# Side-chain changes in a minibinder against a phosphoribosyltransferase domain

The target was a phosphoribosyltransferase domain-containing protein from Candidatus Magasanikbacteria.

Target sequence: MAISPQTFLLIAPPFSAATPLLAGSPLQSISSLFVYHEDQAIGKLIKQFKYGHAHAMKELWEQMLEISLNIPANINADASIIPIPLYRRRERERGYNQAMLLAQIVAKKYSFPLQTNLKRIRETKQQVKLHRDERWANVSEAFAWKSTTPPPPKIILVDDVYTTGATMMSAAETLLAAGAKEVHGFVLAKG

Starting binder: MKRLRREGDRWYLEFEVDGDRFTVVASDDGDFELIMDKDIDDLTPEQVEAIYRAVIELMRLVAAQ

All structures were computer models, and all effects on binding were predicted from them rather than measured.

1. With I35V/Y52F in place, the binder was predicted to underperform the starting design, which remained the incumbent. On the binder's helix, Y52 had hydrogen-bonded to the backbone of target L45 and I46. Phenylalanine stayed among hydrophobic target residues but lacked the hydroxyl for those bonds, a plausible cause of the decline. The accompanying strand change preserved contact with target T7.

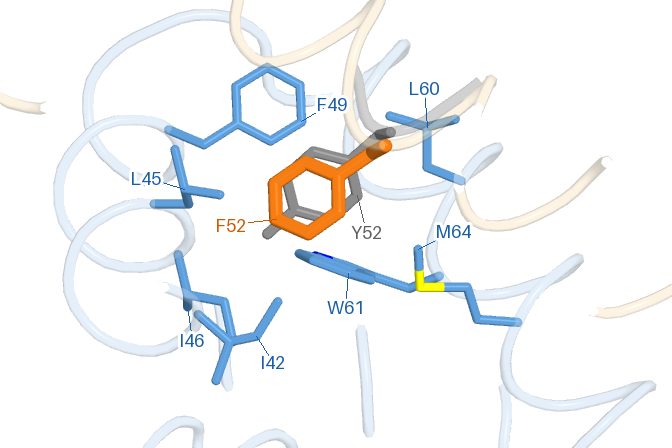
Y52F near target L45, I46, W61 and M64, with the old side chain gray, the new one orange and target residues blue. These views use one predicted model apiece and draw its polar contacts as dashes; the text follows the consensus of the predictions, so the two can differ.

2. If E49Q/I56A was introduced, binding was expected to be far poorer. Helix residue I56 had rested against target L60, Q63 and M64, whereas alanine reached only M64, probably leaving the patch underfilled. Binder Q49 also lost the glutamate's hydrogen bond to target H53, so either change could have been responsible.

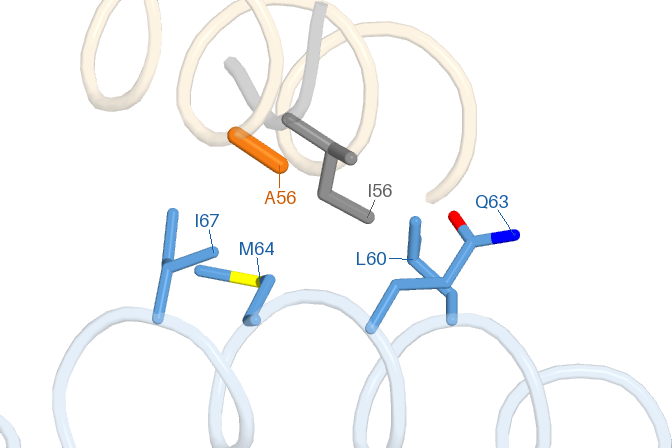
I56A beside target L60, Q63, M64 and I67.

3. D37L/M59D lowered predicted affinity sharply relative to the incumbent. The variant could not be placed reliably on the target, so its contacts were unknown. Binder loop residue D37 had been peripheral, but helix residue M59 had lain against target M64 and I67, a nonpolar surface likely to disfavor a charged carboxylate.

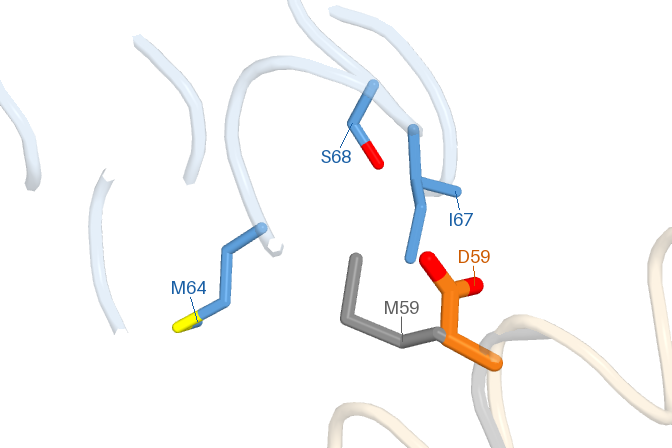
M59D, overlaid on the earlier design's pose, near target M64, I67 and S68.

4. Evaluation of E46A/A63M suggested poorer binding. Both helix positions had only grazed the target. The new methionine reached target F15 and I67, while A46 made no consistent contact. Binder Y52, however, lost its hydrogen bond to target L45 and its packing against M57 and W61, which may have outweighed the added contact.

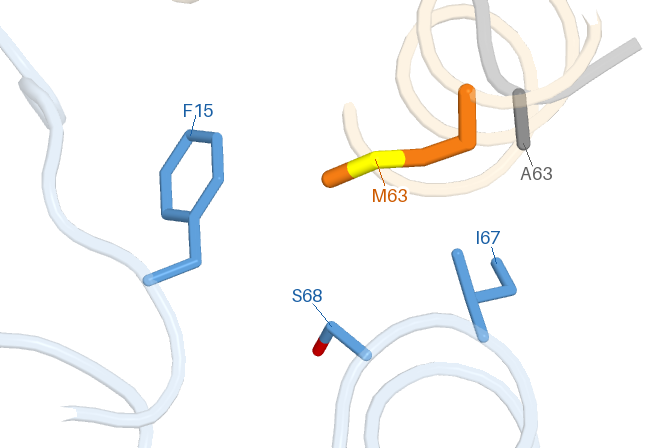
A63M beside target F15, I67 and S68.

5. Carrying D29E/M36T, the binder outperformed the incumbent in the prediction and replaced it. On the binder's pairing strand, T36 kept the backbone hydrogen bond to target Q6 but gave up methionine's contact with F8. Loop residue E29 merely brushed target P13, and binder Y52 gained contact with target F34. Threonine's preference for strands may have helped, although the contacts offered no clear explanation.

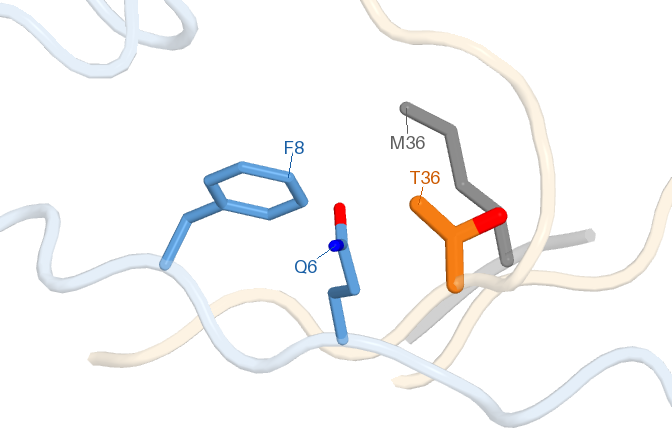
M36T beside target Q6 and F8.

6. Binding was likely to be poorer once E33M/Y52L was made. On the binder strand, M33 touched target T7 and L9 as glutamate had. Leucine at binder position 52 retained only target L60 and W61, losing F34, L45, F49, M57, M64 and the backbone hydrogen bond. A smaller, purely nonpolar side chain seemed unable to do the tyrosine's work.

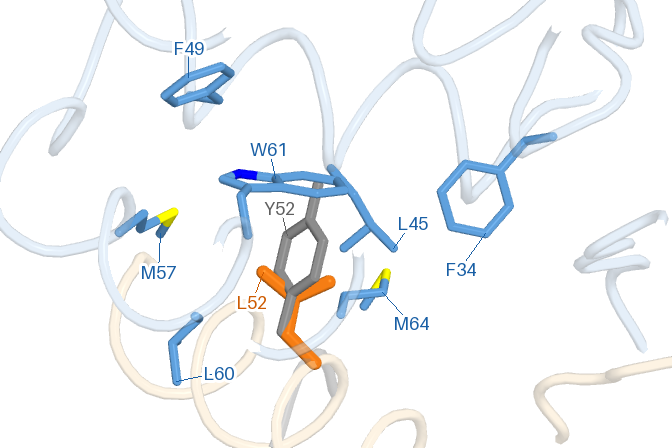
Y52L among target F34, L45, F49, M57, L60, W61 and M64.

7. For V48I/V55I, computed affinity was raised, and the variant became the incumbent. Each change added a carbon to a branched side chain on the binder's helix. I48 stayed against target L45, while I55 packed against target L10 and F34, where valine had made only glancing contacts. Better filling at position 55 was a plausible explanation, though neither change was tested alone.

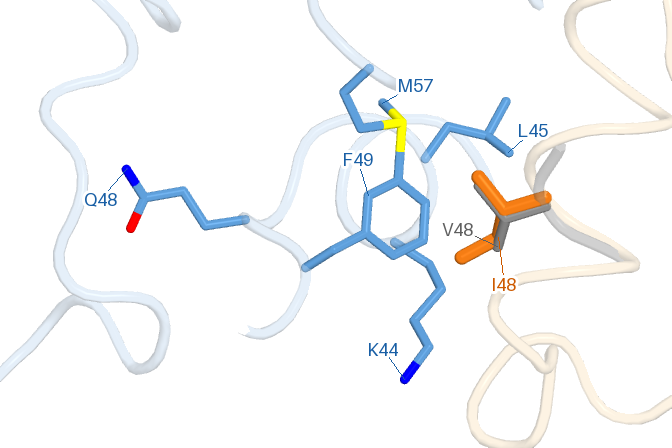
V48I near target K44, L45, Q48, F49 and M57.

8. Modelling I48Y/Y52W pointed to much poorer binding. Binder Y48 spread across more of the target and hydrogen-bonded to the backbone of L45 and F49. Binder W52, however, lost the tyrosine's hydrogen bonds to target L45 and W61, and binder E49 and I51 also lost packing. The enlarged rings may have displaced the helix despite making contacts of their own.

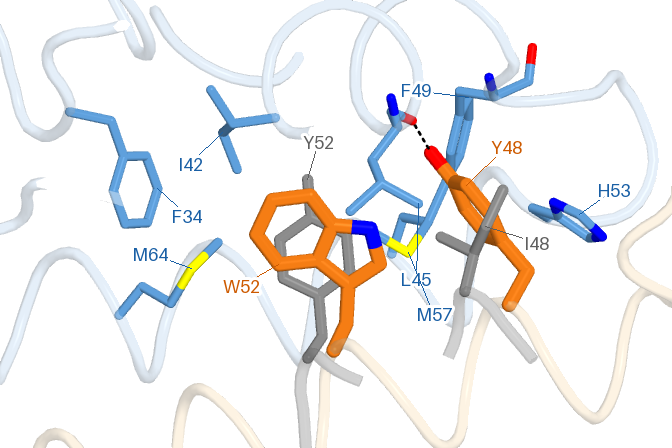
I48Y/Y52W among target F34, I42, L45, F49, H53, M57 and M64.

9. With D31E/I40V, the binder was predicted to roughly match the incumbent, which was retained. Strand residue E31 added target L9 to the existing contact with P13. Loop residue V40 kept target F8 and A41 but lost Q40. Either both sites tolerated conservative changes or their effects cancelled.

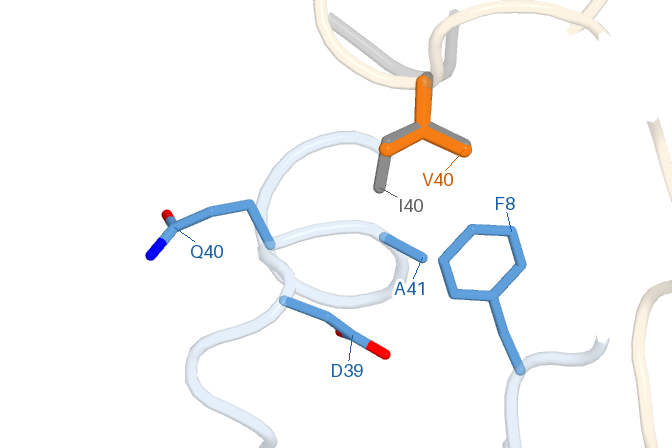
I40V beside target F8, D39, Q40 and A41.

10. If G30V/I48V was made, weaker binding was expected. Binder V48, a reversion, still touched target L45. At the start of the pairing strand, V30 packed against target P13, but binder F32 lost its backbone hydrogen bond to target I11. Replacing a flexible glycine may have distorted the strand, though the smaller residue at 48 could also have contributed.

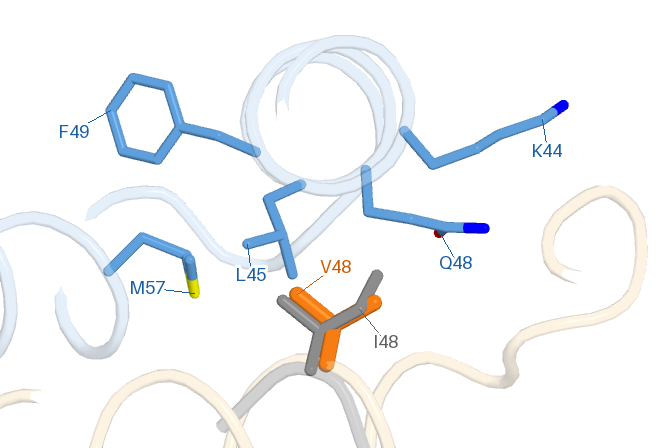
I48V near target K44, L45, Q48, F49 and M57.

11. Relative to the incumbent, E33K/I56F greatly lowered modelled affinity. Binder K33 kept target T7 and added L9, despite the reversed charge. Binder F56 exchanged target L60 for I67, and binder E49 and Y52 also lost L60. Together with round 2, this suggested that position 56 needed an intermediate size, although both variants carried a second change.

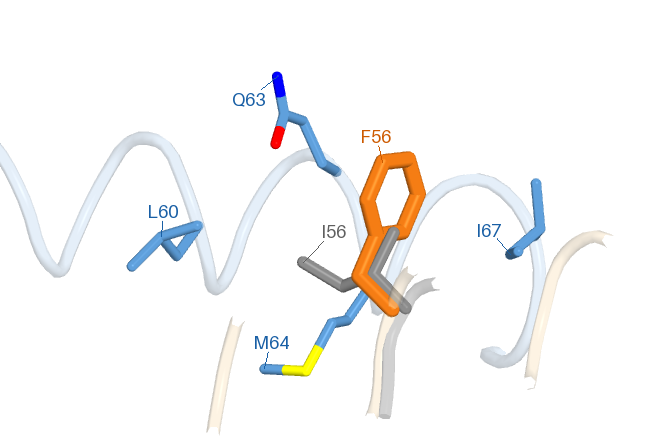
I56F beside target L60, Q63, M64 and I67.

12. Assessment of F32M/E33V indicated poorer binding. Binder M32 preserved the backbone hydrogen bonds to target L10 and I11, and V33 lay against target T7 and L9. Nothing at these strand positions clearly explained the decline. Elsewhere, binder I35, I51 and M59 lost contact with target T7, L45 and L33, respectively, hinting at a wider shift.

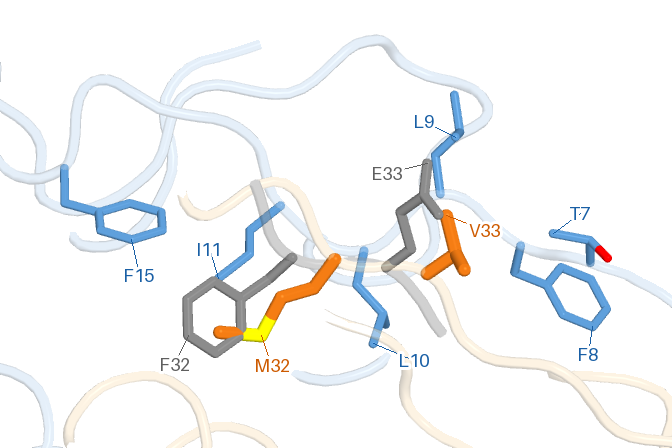
F32M/E33V along target T7, F8, L9, L10, I11 and F15.

13. With I48L/I55L in place, the binder fell far short of the incumbent in the prediction. Binder L48 extended to target Q48 and F49, but L55 lost target L10 and F34 and only skimmed I42 and M64. A new salt bridge from binder R53 to target E59 did not compensate. Because leucine and isoleucine are isomers, the position of the branch appeared to matter more than volume.

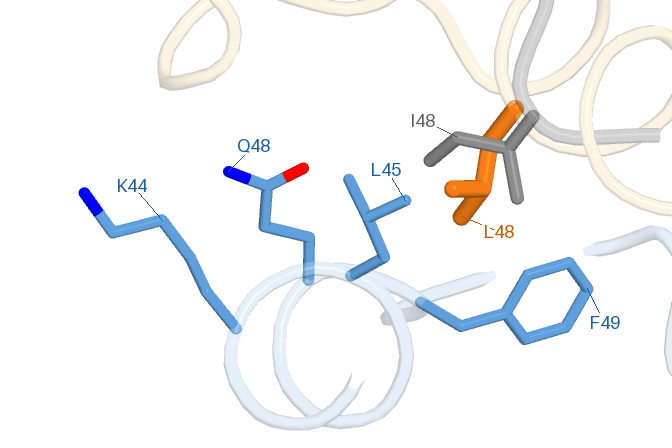
I48L near target K44, L45, Q48 and F49.

14. Binding was expected to be far poorer if M59G/R60W was made. The model found no dependable binding arrangement. Binder M59 had covered target L33, M64, I67 and S68, and R60 had leaned on I67. Glycine removed the methionine side chain and tends to destabilize helices, while tryptophan added bulk. As in round 3, losing M59 was a plausible but unisolated cause.

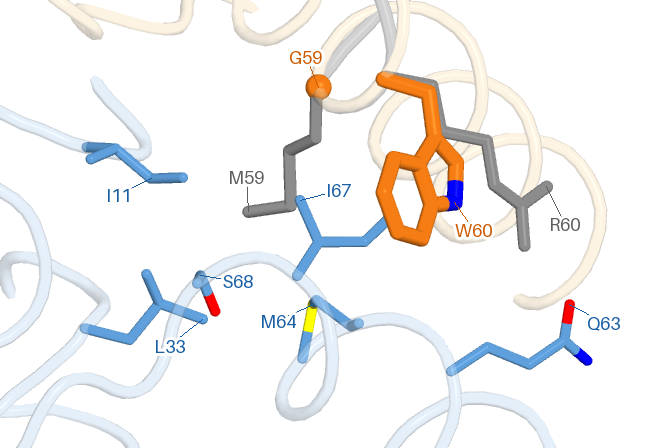
M59G/R60W, overlaid on the earlier design's pose, near target L33, Q63, M64, I67 and S68.

15. E33D/I35S lowered computed affinity substantially. Binder D33 still touched target T7, but S35 scarcely did, and binder F32 lost both its packing and its backbone hydrogen bond with target I11. Aspartate and serine favor strands less than the residues they replaced, so the pairing may have loosened.

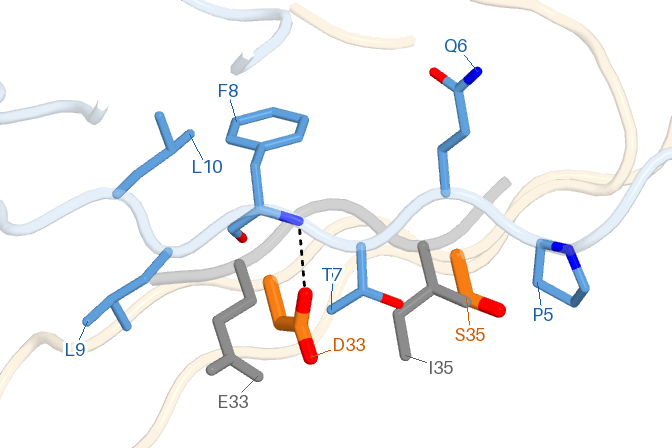
E33D/I35S along target P5, Q6, T7, F8, L9 and L10.

The best design overall came from round 7. It carried D29E/M36T/V48I/V55I and was predicted to bind better than the starting design, through a confidently modelled interface.

Final binder: MKRLRREGDRWYLEFEVDGDRFTVVASDEGDFELITDKDIDDLTPEQIEAIYRAIIELMRLVAAQ

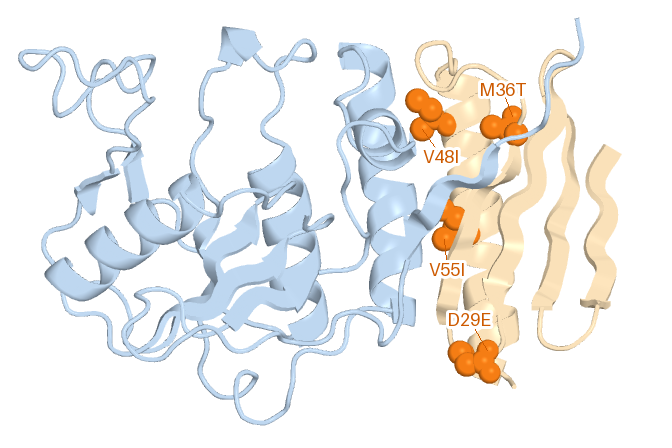
The final complex, with the target pale blue, the binder pale orange and side chains that differ from the start as orange spheres.

The predictions favored a binder that paired a strand with the target and laid a helix across the adjacent hydrophobic surface. On the strand, binder F32, L34 and T36 made backbone hydrogen bonds to target L10 and I11, F8, and Q6, respectively. The preferred designs kept glycine at 30, phenylalanine at 32, glutamate at 33 and isoleucine at 35, while conservative changes at 31 and 40 were tolerated together.

On the helix, the predictions favored tyrosine at 52, whose ring packed among target F34, L45, M57, L60, W61 and M64 while its hydroxyl supplied hydrogen bonds. They favored isoleucine at 48 against target L45, at 55 against L10 and F34, and at 56 against L60, Q63 and M64, with methionine at 59 reaching M64 and I67.

Changes to avoid, by the same predictions, included replacing Y52, shrinking or enlarging I56, putting aspartate or glycine at 59, substituting leucine at both 48 and 55, and placing short polar residues at both 33 and 35. Since changes came in pairs, each single-position preference remained an inference. Added contacts were seldom favored when existing packing or hydrogen bonds were lost alongside them.